Mutating a minibinder against ABC-three component system middle component 7

The target, ABC-three component system middle component 7 from Eubacteriales, or possibly one domain of it: MRFPSKLFHYKETVIYDCNIIMEHLEDEMTILDLYMVCIKKCNGIQSFFDALDLLYAIKKINYNYTTRRISNAKGNNL

The 71-residue starting binder: MRELIKFIIEALKDFVENIEKYSQKEQFAIFRSMANLLGIEVEPPPPSLSLEERRKYYEKHTDNIYDLYFN

The two are predicted to dock like this:
């Protein structure tokens, strides 16, 4: 495994895009609306969707397939 | 990979429902970018189509993409 200098490459990582997504996700949003507010800071559309998928997998976001809205899954779990 | 394809298709569906938010050039650029992530090449719609005809054009493509992946 190669370890580039983390601080110098952080903004090119999927983790950076995850942070951008969480920073802009304050209310329920559609995926496309979220993408449009994030697009200028994210590393492109592929990285945005990879970050979204990762956030879902680690349970940082929820997705409602009926309303088509993403929401923050902050720790209100039962 | 688990939800990635579903999220892209959901974004395509949202695009179709809200297509009037975008100019004609933006409509194709947005749709093609997402479709290309799924390995789908699309032609631009004829420039003479009305807004509702463009919505149906993109809706048909979105339905075909869904069928390819889930049928």
């Amino acid at each position: 495994m190669r370890f580039p200098s983390k601080l110098f490459h952080y903004k090119e990582t999927v983790i950076y895009d995850c942070n951008i997504i969480m920073e802009h996700l304050e209310d329920e949003m559609t995926i496309l609306d979220l993408y449009m507010v994030c697009i200028k800071k994210c590393n492109g559309i592929q990285s945005f969707f990879d970050a979204l998928d990762l956030l879902y997998a680690i349970k940082k976001i929820n997705y409602n397939y009926t309303t088509r809205r993403i929401s923050n899954a902050k720790g209100n779990n039962l | 990979m688990r939800e990635l394809i579903k999220f892209i298709i959901e974004a395509l569906k949202d695009f179709v429902e809200n297509i009037e938010k975008y100019s004609q050039k933006e409509q194709f650029a947005i749709f093609r970018s997402m479709a290309n992530l799924l390995g789908i090449e699309v032609e631009p719609p004829p420039p003479s189509l009305s807004l509702e005809e463009r919505r149906k054009y993109y809706e048909k493509h979105t339905d075909n993409i869904y069928d390819l992946y889930f049928n």

The site is largely helical. The target presents hydrophobic side chains, including I31, L32, I45, F49 and L52, alongside tyrosines Y56, Y63 and Y65 and the charged D33, D53 and R68. The binder meets them with its first two helices and the loop between. All structures and mutation effects here come from computer prediction rather than measurement. Each variant is compared with the parent sequence, meaning the best design so far.

Q: Is predicted binding stronger or weaker with E3R and E10S in the binder's first helix?

A: Much stronger. R3 keeps E3's contact with target Y56 and trades a hydrogen bond to Y65 for a salt bridge with D53, plausibly a better neighbor for a positive charge. S10 still hydrogen-bonds to target Y63 but gives up E10's tyrosine packing and R68 salt bridge. Binder D14 gains hydrogen bonds to the backbone of target I31 and L32. The credit cannot be divided, and both mutations enter the parent sequence.

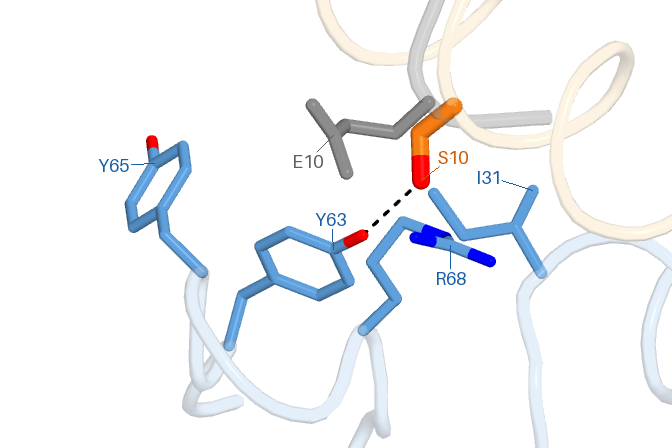
E10S beside target I31, Y63, Y65 and R68, with the old side chain gray, the new one orange and target residues blue. Only one of the repeated predictions is pictured each time, with dashes for its possible hydrogen bonds; some don't hold up in repeat predictions, and the text doesn't count them.

Q: Is the binder predicted to bind better with K13R in the first helix and L37F in the second?

A: No, much worse. K13 rests against target R68, while R13 only grazes it. F37 retains L37's contacts with target I45 and Q46 but loses F49, as does binder A11. The rigid ring may fit less well than leucine, though either mutation could be responsible. Neither is kept.

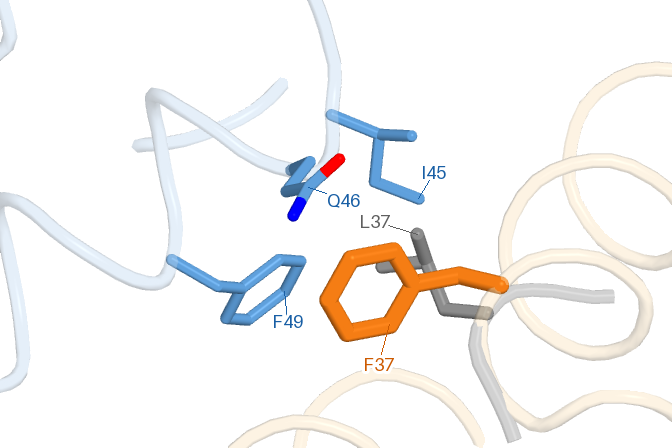
L37F with target I45, Q46 and F49.

Q: Is the S10Y, I30D variant expected to bind worse than the parent sequence?

A: Yes, far worse, and the model cannot place it reliably. In the parent, S10 hydrogen-bonds to target Y63, and I30, in the second helix, lies against target M36. Tyrosine may be too bulky for the first spot, or aspartate too polar for the second. Both are dropped.

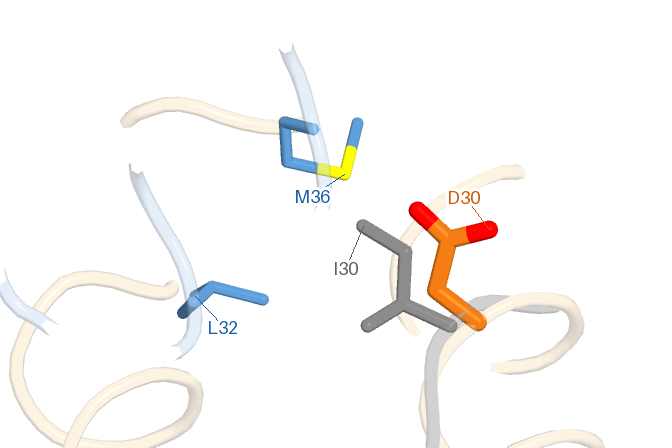
I30D overlaid on the parent's pose, near target L32 and M36.

Q: Do F15W in the first helix and Y22H in the loop strengthen or weaken predicted binding?

A: They weaken it greatly, leaving no dependable binding geometry. The parent's F15 just brushes target L32, while Y22 packs against it. A larger ring at 15 could crowd this area, and histidine offers leucine less hydrophobic surface than tyrosine does. The parent stands.

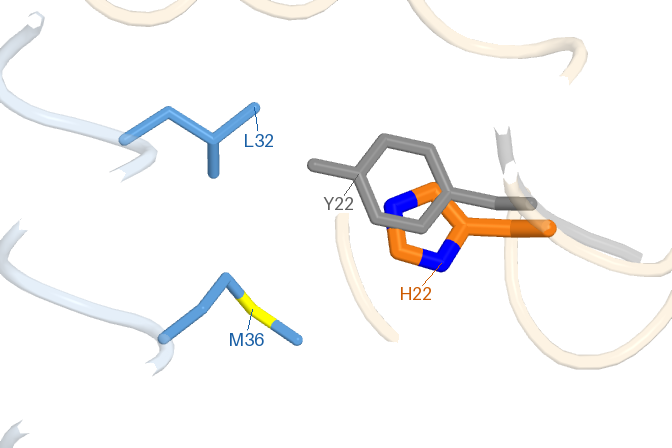
Y22H overlaid on the parent's pose, near target L32 and M36.

Q: Does the model predict better binding with F7V and K13M, both in the first helix?

A: No, much worse, with the binder's position uncertain. The parent's F7 nestles among target I31, F49, L52, D53, Y56 and Y63, whereas K13 only leans on R68. Valine probably leaves much of the ring's space empty, although this pair does not isolate that effect. Neither mutation is retained.

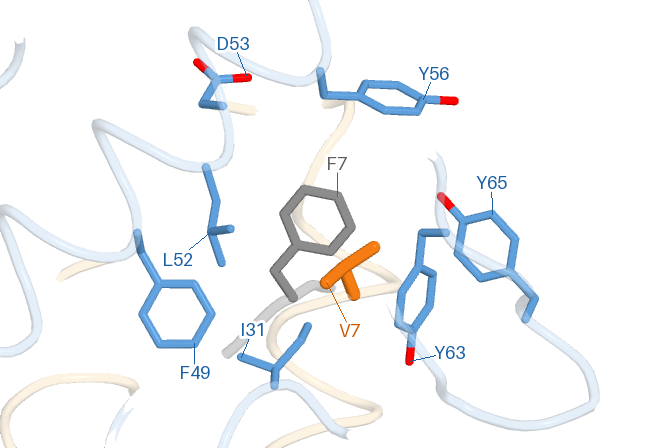
F7V among target I31, F49, L52, D53, Y56, Y63 and Y65.

Q: Is predicted binding worse with the first-helix mutations R3V and D14T?

A: Yes, far worse, and no trustworthy complex emerges. In the parent, R3 pairs with target D53, while D14 hydrogen-bonds to the backbone of target I31 and L32 and forms a salt bridge with R68. Uncharged valine and threonine can make neither salt bridge, a likely reason for the loss. The parent is unchanged.

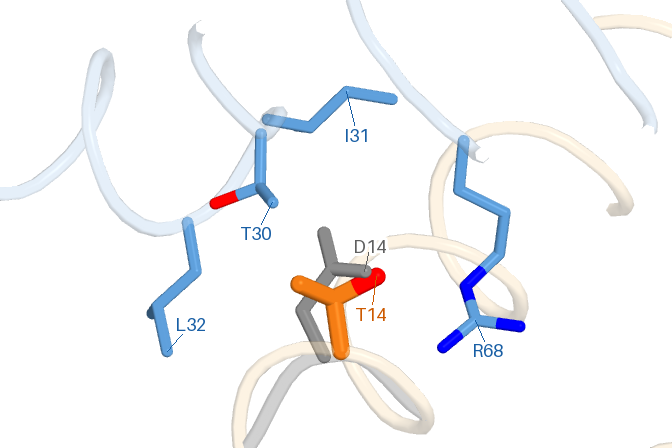
D14T overlaid on the parent's pose, near target T30, I31, L32 and R68.

Q: Is the A11G variant's predicted binding stronger or weaker?

A: Much weaker, with no clear placement on the target. A11's methyl group, in the first helix, sits against target I31 and F49. Glycine removes that packing and tends to loosen helices, and either effect could explain why so small a change costs so much. Alanine stays.

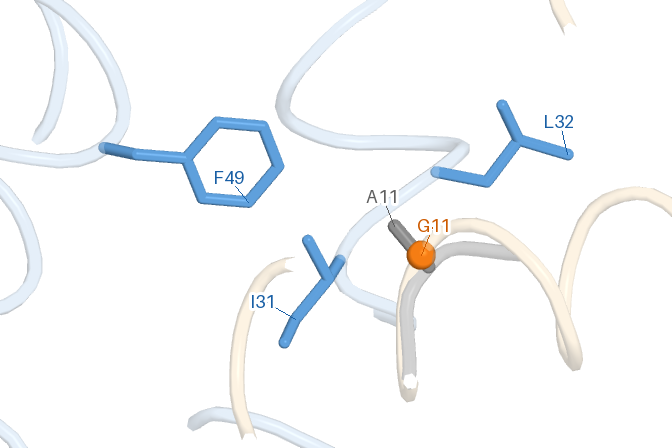
A11G with target I31, L32 and F49.

Q: Is the binder expected to bind better with F7L and I30V?

A: No, far worse, and its orientation is unresolved. Both mutations preserve hydrophobicity but shrink a side chain. Leucine may fail to reproduce F7's flat fit among target F49, Y56 and Y63, and valine has less reach than I30 toward target M36. Both are set aside.

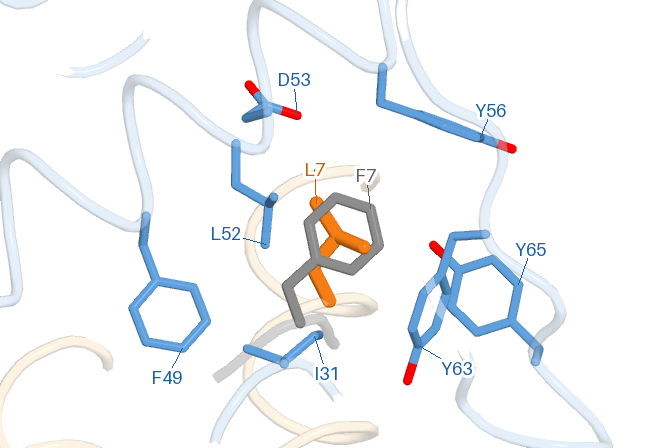
F7L among target I31, F49, L52, D53, Y56, Y63 and Y65.

Q: Is the variant with M34F, in the second helix, predicted to bind worse than the parent?

A: Yes, it is worse. M34 touches target Y35 and F49, and F34 keeps these while adding L32 and I45. The extra contacts do not explain the decline, though flexible methionine may settle more comfortably than a stiff ring. M34 remains.

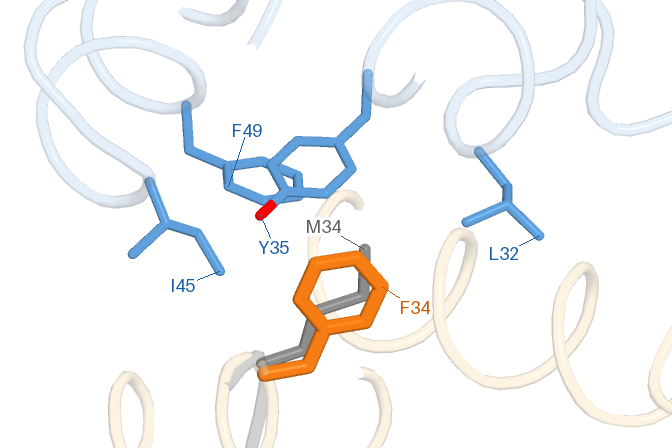
M34F with target L32, Y35, I45 and F49.

Q: Is predicted binding stronger or weaker with E17D and N18S in the first helix?

A: Stronger. D17 preserves E17's salt bridge to target R68 with a shorter side chain. N18 has no consistent target contact, and S18 only skims target L32. Such small differences do not reveal why the pair helps or which mutation matters. Both join the parent sequence.

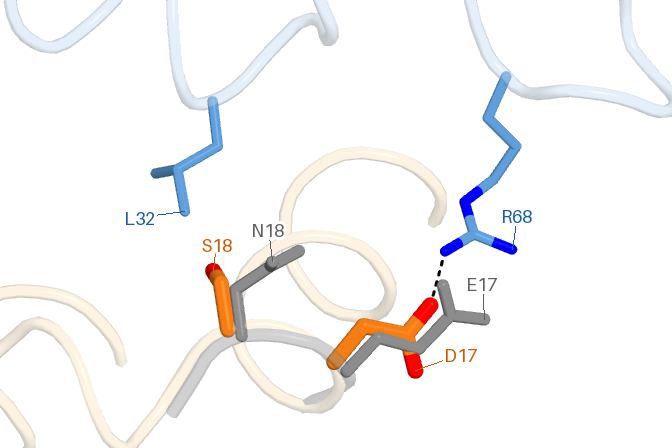
E17D and N18S with target L32 and R68.

Q: Does F7M alone improve predicted binding?

A: No, it makes it far worse, and the model finds no convincing arrangement. Methionine is hydrophobic but lacks the broad ring that F7 sets against target I31, L52, Y56, Y63 and Y65. This single mutation suggests that the pocket needs phenylalanine's shape, consistent with the valine and leucine variants. F7 stays.

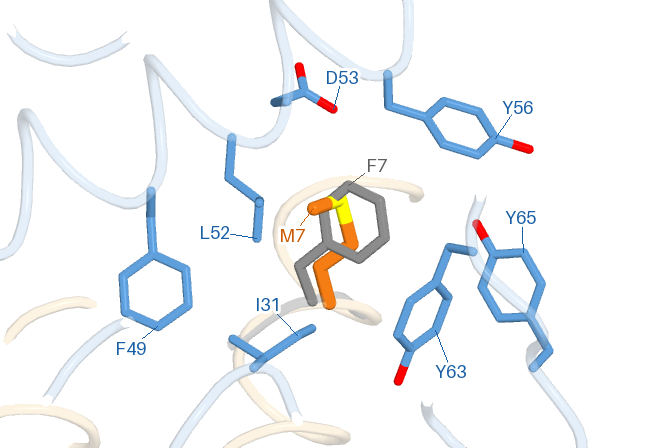
F7M overlaid on the parent's pose, among target I31, F49, L52, D53, Y56, Y63 and Y65.

Q: Is the F15L variant expected to bind worse than the parent?

A: No, it is better. F15 makes only glancing contact with target L32, whereas L15 packs against it, and binder Y22 now reaches target M36. The smaller side chain seems to let this region fit more snugly, in keeping with the earlier tryptophan variant's poor showing. L15 enters the parent sequence.

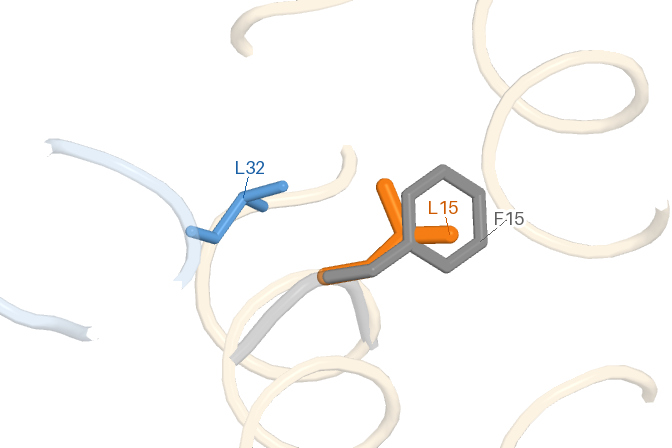
F15L beside target L32.

Q: Does D17K make predicted binding stronger or weaker?

A: Neither; it is about equal. D17's salt bridge to target R68 disappears, K17 hardly meets that arginine, and binder F7 loses touch with target Y65. Tolerating a charge reversal suggests that this salt bridge contributes little. The parent keeps D17.

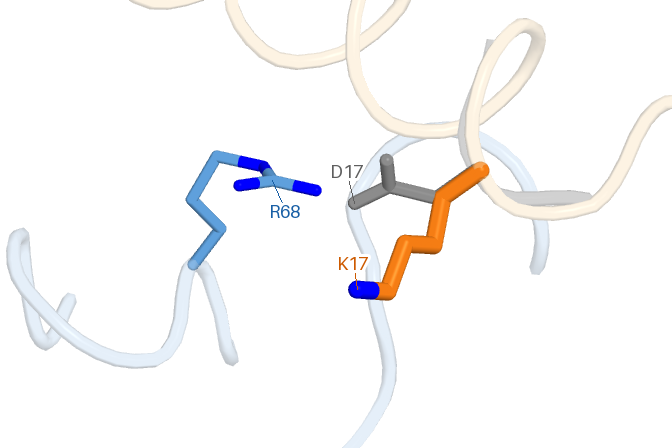
D17K beside target R68.

Q: Is the binder predicted to bind better with R3I and D14Y?

A: No, much worse. I3 packs against target Y56 and Y65 but lacks R3's salt bridge to D53. Y14 still touches target T30 and L32, yet loses D14's backbone hydrogen bonds and R68 salt bridge. Binder F7 and A11 also shed some contacts. As with R3V and D14T, uncharged side chains appear unable to replace these polar links, though the positions' separate roles remain unknown. Both mutations are discarded.

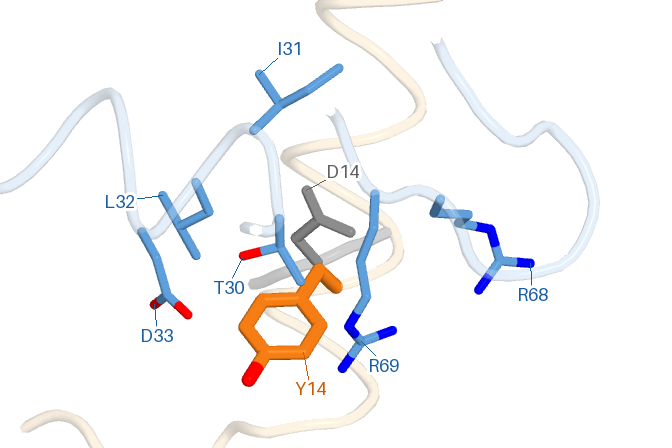
D14Y with target T30, I31, L32, D33, R68 and R69.

Q: Is predicted binding worse with L15W and D17W?

A: Yes, far worse, with no reliable model of the complex. Large rings replace L15, which packs on target L32, and D17, which pairs with target R68. Since position 17 tolerates losing its salt bridge, bulk is the likelier problem, perhaps at 15, where tryptophan also features in an earlier setback. Neither is adopted.

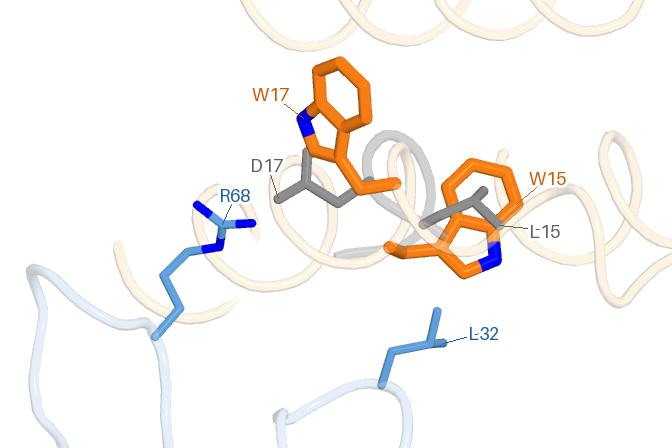
L15W and D17W overlaid on the parent's pose, near target L32 and R68.

Q: Is the K13L variant's predicted binding stronger or weaker?

A: Neither; it is about the same. L13 lies against target R68 as K13 does and adds a backbone hydrogen bond to it, without evident benefit. This tolerance hints that L37F and F7V account for the losses in the earlier pairs involving position 13. K13 is retained.

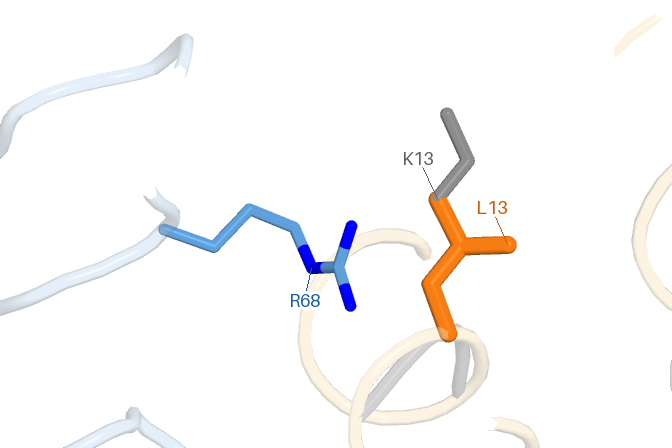
K13L beside target R68.

The best design overall carries E3R, E10S, F15L, E17D and N18S. It is predicted to bind far better than the starting binder, and its interface is modelled with confidence.

Final sequence: MRRLIKFIISALKDLVDSIEKYSQKEQFAIFRSMANLLGIEVEPPPPSLSLEERRKYYEKHTDNIYDLYFN

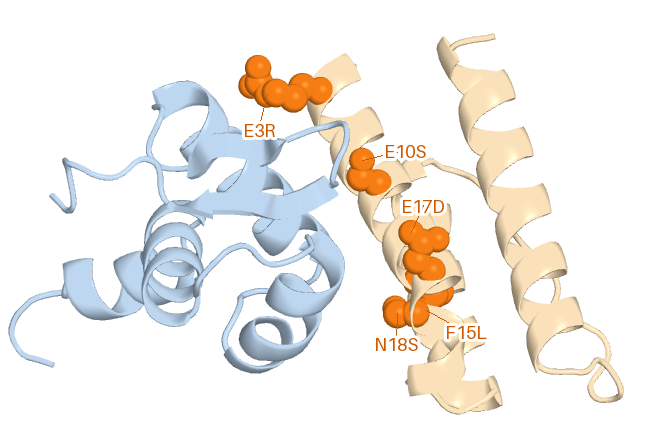
The final complex, with the target pale blue, the binder pale orange and side chains that differ from the start as orange spheres.

The predictions favor a closely fitted hydrophobic center on the binder's first helix: phenylalanine at 7 in the target's tyrosine-lined pocket, alanine at 11 against target I31 and F49, and leucine at 15 against target L32. Binder L4 and I8 also cover target F49, though neither is tested. The second helix and loop add packing through M34, L37, I30 and Y22, of which only M34 is tested alone.

Around this center, the predictions favor arginine at binder position 3 facing target D53, a small hydrogen-bonding residue at 10 for target Y63, and aspartate at 14 for the target's I31 and L32 backbone and R68, although the evidence comes from paired mutations. Binder positions 13 and 17 are more forgiving. The changes to avoid are losing the ring at 7, glycine at 11, phenylalanine at 34, removing the charges at 3 and 14 together, and probably tryptophan at 15.